Mutating a nanobody against a PadR family regulator

The target is a PadR family transcriptional regulator from Bacillus manliponensis: MRINQNQKQFQLEVVGYQYPYAEDKYDRNWLRVKVHVVEGEKKYETVDPFLLAEDISHMIEWFQVLPNPTYTELDFIEPNLCFAYVGEKGGLFEIDIQLTLEITPPWATNDTHVMKFFITEIEREEIVRSLHRQGEKFPERTE

The starting binder is a nanobody, numbered sequentially along its chain: DVQLQASGGGSVQAGGSLRLSCVASQNISSFRFLGWYRQVPGSQRERVALISEDGTTLAGSVEGRFTISRDNAKNSIYLQMNNLKPEDSAVYYCRALGWQGYWGQGTQVTVSS

Predicted complex (target, then binder):
């Protein structure tokens, strides 16, 4: 998924399974996740295993129901990433993307770095479509 | 909001045992994952143990020494810690994860050599 607004960008892309040959249910579903962050002239990129394959489905569902989420925050097993719906402002959806641990940009001044975005209905739908494509490419392995 | 109350920390000599408890204010059977995390000051918080409907997972450093369990009737999660080492000294946090995650306030474990 990608959100690009002015000189501010957040990109999240699944690039593979962390343990492609693992037999354990959880190990076999850890994803290698690329996070790319741009703020002005500063760029930061990481690849870390902080999402499960099932988390892609939870992200899809959470974004699909905006602006009426059952829960205003979406959290994961690893605390690296959190999405928060703040509310509607000027007809746009106000979303906070909270970054911690390995995915925190080196210019961050706090333990939790927050990227604020105001997304349109069209941008929300594009996020959902991108997440669907990624979930189809790297599905939950349930055997 | 869900409230998590952790307890059972304390001071113990190396080789000793402790049992941590975490009581939830709501039914824990509705969460996807329940777990224990720990943090040493100045370090990142690390996952110690998880429990779900599909089983349990332990960090490699505590495997064979720690056991996570739950009691749905008591809305409680437990961490049995055996053969404790000085490097196990940390604040231990319980967590409940559905769509949104909730943290307990933590309980201090101190292991002296």
């Amino acid at each position: 998924m990608r959100i690009n607004q002015n000189q501010k960008q957040f990109q999240l892309e699944v690039v593979g399974y962390q343990y492609p040959y693992a037999e354990d249910k959880y190990d076999r579903n850890w994803l290698r996740v690329k996070v790319h962050v741009v703020e002005g002239e500063k760029k930061y990129e990481t690849v870390d295993p902080f999402l499960l394959a099932e988390d892609i489905s939870h992200m899809i569902e959470w974004f699909q129901v905006l602006p009426n989420p059952t829960y205003t925050e979406l959290d994961f097993i690893e605390p690296n990433l959190c999405f928060a719906y703040v509310g509607e402002k000027g007809g746009l959806f106000e979303i906070d993307i909270q970054l911690t641990l390995e995915i925190t940009p080196p210019w961050a001044t706090n333990d939790t770095h927050v990227m604020k975005f105001f997304i349109t209905e069209i941008e929300r739908e594009e996020i959902v479509r991108s997440l669907h494509r990624q979930g189809e490419k790297f599905p939950e392995r349930t055997e | 909001d869900v409230q998590l109350q952790a307890s059972g920390g304390g001071s113990v000599q190396a080789g000793g045992s402790l049992r941590l408890s975490c009581v939830a204010s709501q039914n824990i059977s509705s969460f996807r994952f329940l777990g224990w995390y720990r943090q040493v000051p100045g370090s990142q918080r690390e996952r110690v143990a998880l429990i779900s409907e599909d089983g349990t997972t332990l960090a490699g450093s505590v495997e064979g020494r720690f056991t996570i369990s739950r009691d749905n009737a008591k809305n409680s999660i437990y961490l049995q810690m055996n053969n404790l080492k000085p490097e196990d000294s940390a604040v231990y946090y319980c967590r409940a994860l559905g769509w949104q995650g909730y943290w307990g306030q933590g309980t201090q474990v101190t292991v002296s050599s």

All structures and changes in binding described here are computed predictions, not measurements.

Q: Consider G101→F in the binder's CDR3, where the glycine backbone hydrogen-bonds to target D75. Does it raise, lower or preserve predicted binding relative to the baseline, which for now is the starting nanobody?

A: It lowers predicted binding sharply. The candidate cannot be placed reliably on the target, so its contacts are unknown. Glycine takes little room and allows backbone angles that other residues resist, and a phenyl ring may cost either advantage.

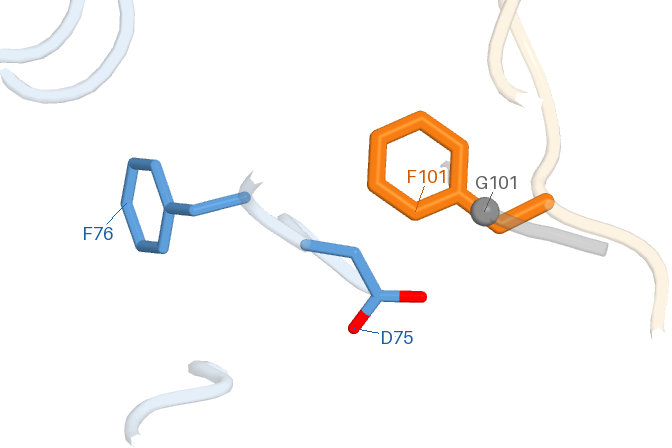
G101→F near target D75 and F76, with the old side chain gray, the new one orange and target residues blue, as in every close-up. Only one of the repeated predictions is pictured each time, with dashes for its possible hydrogen bonds; a bond that most other predictions lack is treated as absent in the text.

Q: Does G101→Y, replacing the same glycine that bonds to target D75, bring about stronger predicted binding than the baseline's?

A: No, predicted binding weakens greatly, again without a trustworthy complex. Tyrosine adds a hydroxyl that could form hydrogen bonds, but that probably does nothing to solve a problem of bulk or backbone shape.

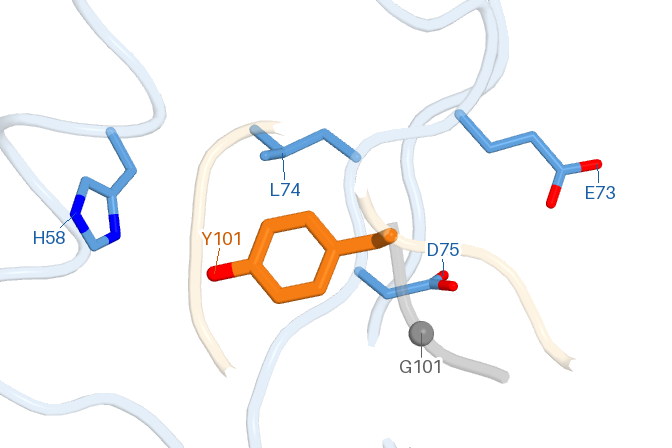
G101→Y with target H58, E73, L74 and D75.

Q: The binder's W99, also in CDR3, rests against target H58, E61, Y71 and L74 and shares a backbone hydrogen bond with D75. What is the verdict on W99→F: tighter, looser or the same predicted binding?

A: Tighter, in the prediction. F99 gives up E61 but keeps H58, Y71, L74 and the backbone bond. The smaller ring may settle more easily between the target's helix, which carries H58, and the loop carrying Y71 and L74. This candidate becomes the baseline.

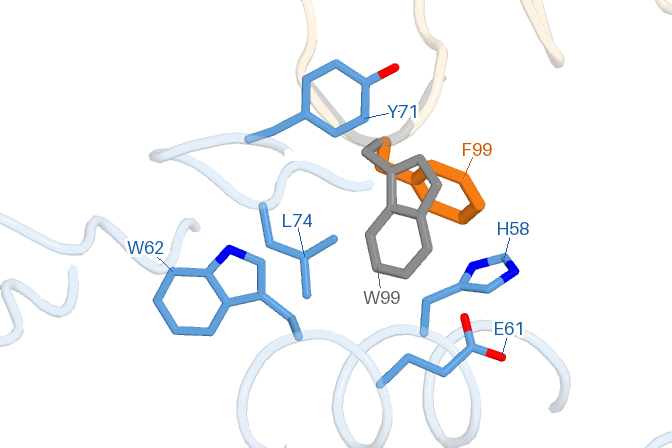
W99→F among target H58, E61, W62, Y71 and L74.

Q: Is predicted binding gained or reduced with G101→R, at the binder glycine whose backbone meets target D75?

A: Reduced, and by a lot, with no dependable binding arrangement. A positive charge might seem a natural partner for the target's acidic D75. Yet arginine fares as the aromatics do, which suggests that staying small or flexible matters more here than matching charge.

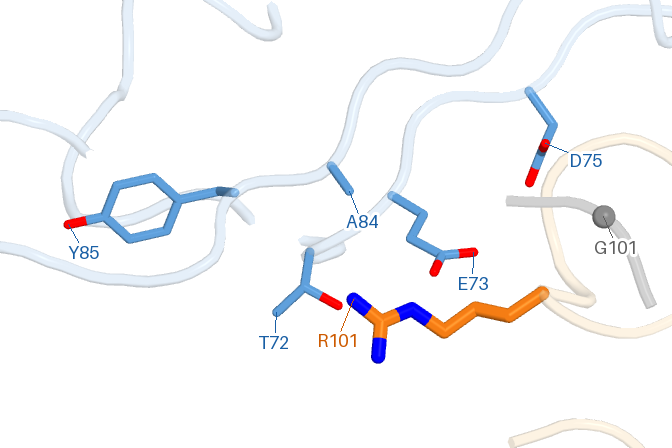
G101→R overlaid on the baseline's pose, with target T72, E73, D75, A84 and Y85.

Q: The binder's L97, in CDR3, lies against the target loop residues D75, F76 and I77. How does predicted affinity change with L97→H?

A: Predicted affinity falls steeply, and the position of the nanobody becomes uncertain. Leucine offers a branched, greasy surface to a largely hydrophobic patch. Histidine is flat and polar, so it probably fits neither the shape nor the chemistry.

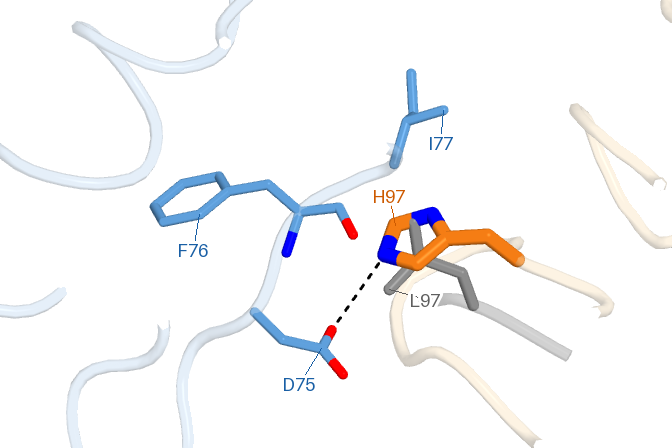
L97→H beside target D75, F76 and I77.

Q: Consider T57→H together with G98→N. The binder's T57, in CDR2, only grazes target Y26, and G98, in CDR3, has no lasting contact. Does the pair raise, lower or preserve predicted binding?

A: It raises predicted binding. H57 now leans on target Y26, N98 hydrogen-bonds to target Y71, and the binder's R95 gains a salt bridge with target D75. Histidine's ring plausibly covers a tyrosine better than threonine can, while asparagine supplies a polar group that glycine lacks. Neither mutation is tested alone, so the credit cannot be divided. Both join F99 in the baseline.

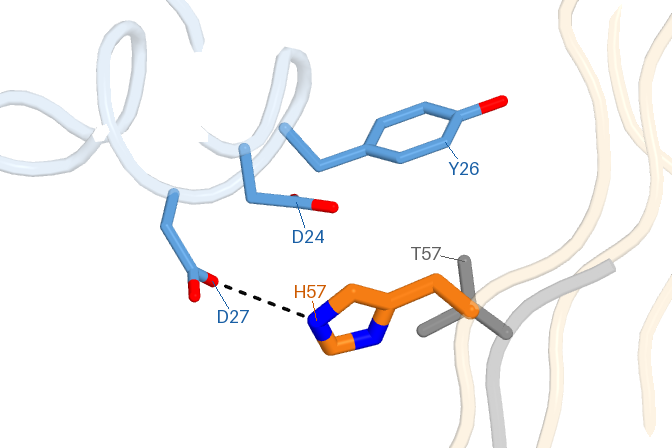
T57→H near target D24, Y26 and D27.

Q: On this updated baseline, the binder's G101 still bonds through its backbone to target D75. Does G101→Y bring about stronger predicted binding here?

A: No, it is predicted to be much weaker, and once more no convincing complex emerges. The changes at nearby binder positions 98 and 99 do not appear to make room for a ring.

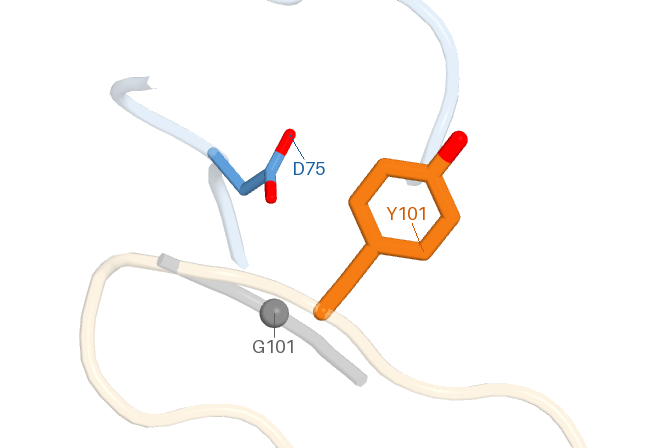
G101→Y next to target D75.

Q: The binder's R95, in CDR3, forms a salt bridge with target D75 and hydrogen-bonds to the backbone of F76 and I77. What is the verdict on R95→L: tighter, looser or the same in the prediction?

A: Far looser predicted binding. L95 makes no persistent contact with the target. Other binder–target links also disappear: S52 with Y26, L97 with I77, and N98 with Y71. New contacts from the binder's R32 to target H58 and from its L50 to target Y26 do not compensate. Although target F76 and I77 are hydrophobic, this position addresses their polar backbone, and a leucine side chain has no hydrogen bond donor to offer it.

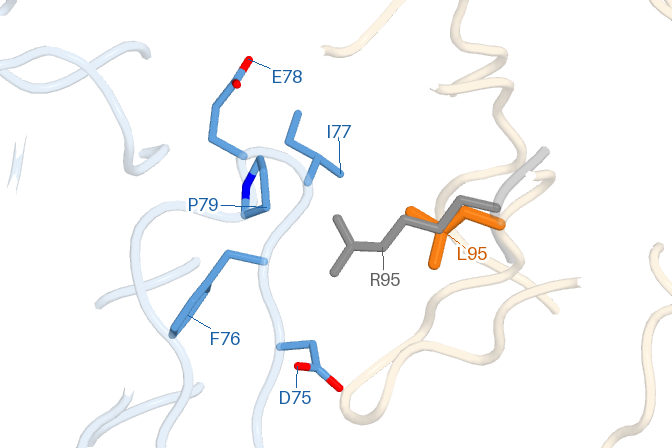
R95→L with target D75, F76, I77, E78 and P79.

Q: The binder's F99 touches target H58, Y71 and L74 and has a backbone hydrogen bond with D75. Is predicted binding gained or reduced with F99→P?

A: Heavily reduced, according to the model. P99 keeps Y71 and the backbone bond but no longer reaches H58 or L74. Tryptophan and phenylalanine both span these residues, so the site seems to need an aromatic ring's reach, with phenylalanine the better fit. Proline may also strain the loop.

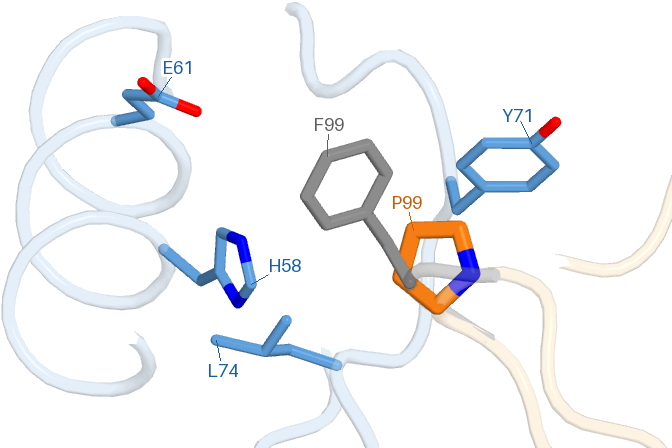
F99→P with target H58, E61, Y71 and L74.

Q: What happens to predicted affinity with L97→K, which replaces the binder leucine nestled against target D75, F76 and I77?

A: Predicted affinity drops a long way, and the model finds no reliable way to seat the candidate. Lysine could in principle pair with target D75, but it would also bring a charge against F76 and I77. Like histidine, it is probably a poor substitute for a compact nonpolar side chain.

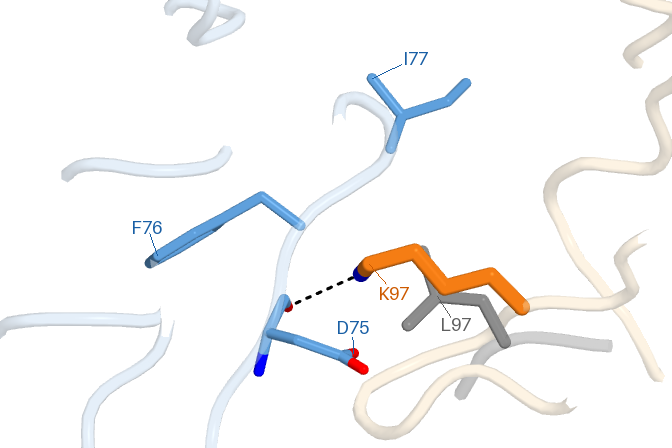
L97→K beside target D75, F76 and I77.

Q: Consider D54→E with Q100→T. The binder's D54, in CDR2, lies against target K25 and forms a salt bridge with it, while Q100, in CDR3, touches target Y71 and E73. Does the pair raise, lower or preserve predicted binding?

A: It roughly preserves predicted binding. E54 keeps the same interactions with target K25, as suits a swap between acids. T100 trades glutamine's contacts for a hydrogen bond to the backbone of target E73. Both positions may be tolerant, though opposing effects could be cancelling out. The baseline keeps D54 and Q100.

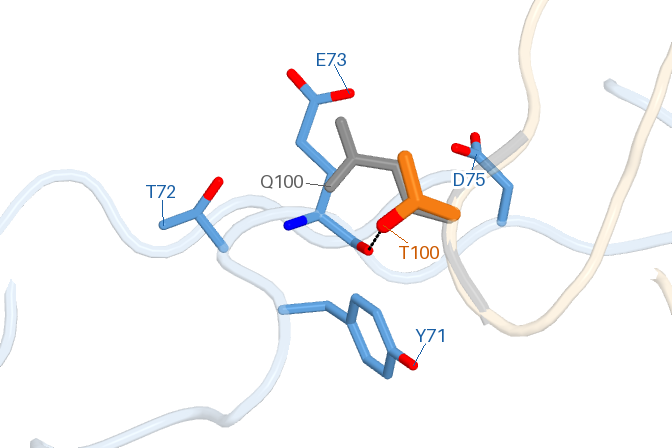
Q100→T near target Y71, T72, E73 and D75.

Q: Does L97→F, at the binder leucine that covers target D75, F76 and I77, bring about stronger predicted binding than the baseline's?

A: No, predicted binding weakens severely, leaving no credible complex to inspect. Phenylalanine is nonpolar, so polarity alone cannot account for the results here. Taken with histidine and lysine, it suggests a site that needs leucine's size and branched shape.

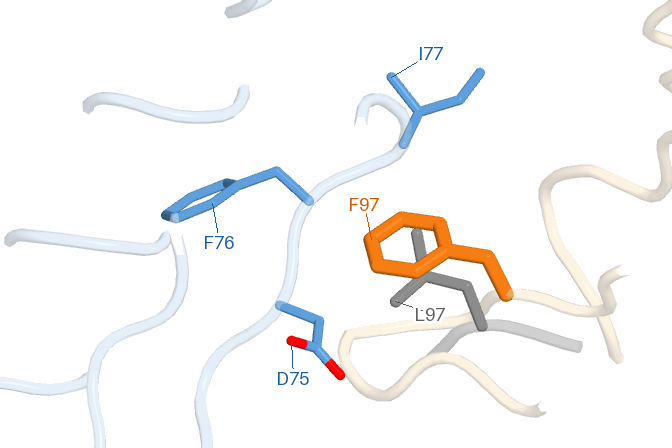
L97→F beside target D75, F76 and I77.

Q: The binder's F33, in CDR1, sits against target Y26 and I77. What is the verdict on F33→W: is predicted binding tighter, looser or the same?

A: It is predicted to be tighter. W33 has the same partners, and its broader ring may cover them more fully. Elsewhere, the binder's framework residue Q44 picks up contacts with target T100 and D111, including a hydrogen bond to the D111 backbone. Meanwhile the binder's S52 and N98 lose their hydrogen bonds to target Y26 and Y71, and its D54 no longer lies closely against target K25. The nanobody may be shifting a little, but these mixed changes do not clearly explain the gain. W33 enters the baseline.

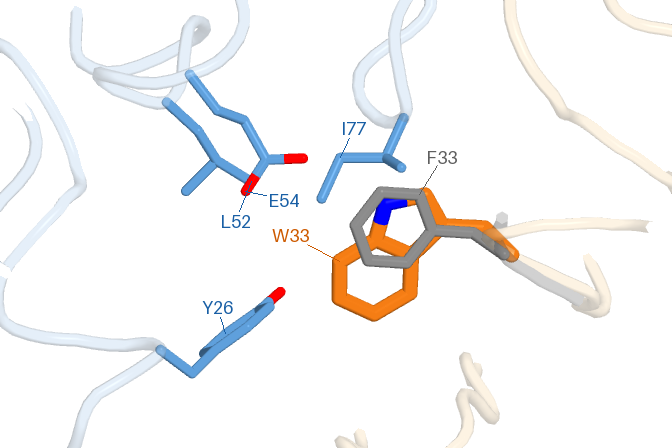
F33→W among target Y26, L52, E54 and I77.

Q: The binder's Q100 contacts target Y71 and E73, and G101 has its backbone bond to target D75. Is predicted binding gained or reduced with Q100→Y plus G101→H?

A: Predicted binding is greatly reduced, and the candidate has no well-defined place on the target. Losing the glycine is the likelier cause, given the other substitutions there, but the effect of Y100 cannot be separated out.

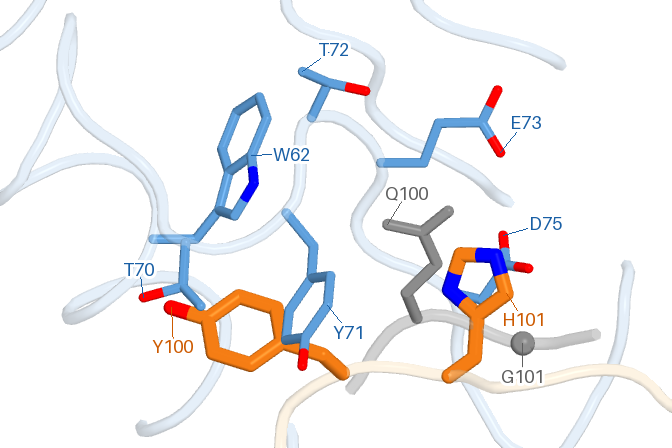
Q100→Y and G101→H with target W62, T70, Y71, T72, E73 and D75.

Q: The binder's R32, in CDR1, forms a salt bridge with E54 on a target helix. How does predicted affinity respond to R32→S?

A: Predicted affinity holds about steady. S32 has no stable contact with the target, while the binder's F99 gains one with target E61. The salt bridge may be worth little, as is common when water competes for charged groups, or the new contact may offset its loss. The baseline keeps R32.

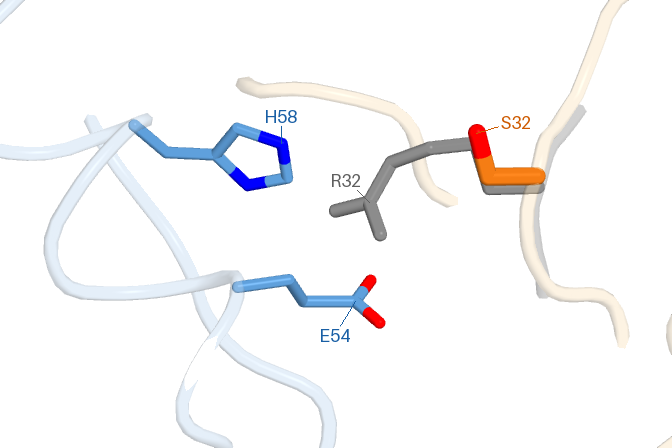
R32→S near target E54 and H58.

The best design overall carries F33→W, T57→H, G98→N and W99→F. Its interface is modelled with confidence, and it is predicted to bind far better than the starting nanobody: DVQLQASGGGSVQAGGSLRLSCVASQNISSFRWLGWYRQVPGSQRERVALISEDGTHLAGSVEGRFTISRDNAKNSIYLQMNNLKPEDSAVYYCRALNFQGYWGQGTQVTVSS

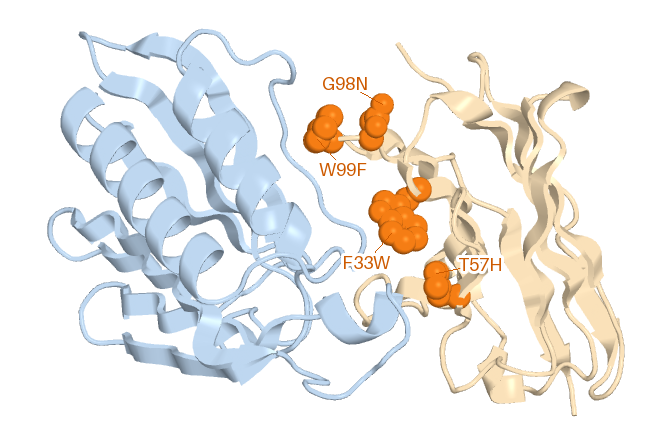
The whole final complex, with the target pale blue, the binder pale orange and the side chains that differ from the start as orange spheres.

Q: What does this target want from a binder?

A: The predictions favor a close fit to the target's loop from Y71 to E78, especially D75, F76 and I77. On the binder, that means arginine at 95 to pair with the acid and bond to the backbone, leucine at 97 for the hydrophobic patch, and glycine at 101. Position 99 does best with phenylalanine, which bridges target H58 and Y71 while its backbone bonds to D75.

Around target Y26, the predictions favor rings: the binder's W33, which also reaches target I77, and H57. H57 is supported only jointly with N98, which has no steady contact in the final model. The binder's Y37, Q44, R47 and L50 add contacts, including a salt bridge from R47 to target E78, but their importance is untested. Binder positions 32, 54 and 100 look more forgiving, although the last two are changed only alongside another mutation.

The changes the predictions disfavor are bulky residues in place of the binder's G101, rings or a positive charge at 97, leucine in place of R95, and proline at 99.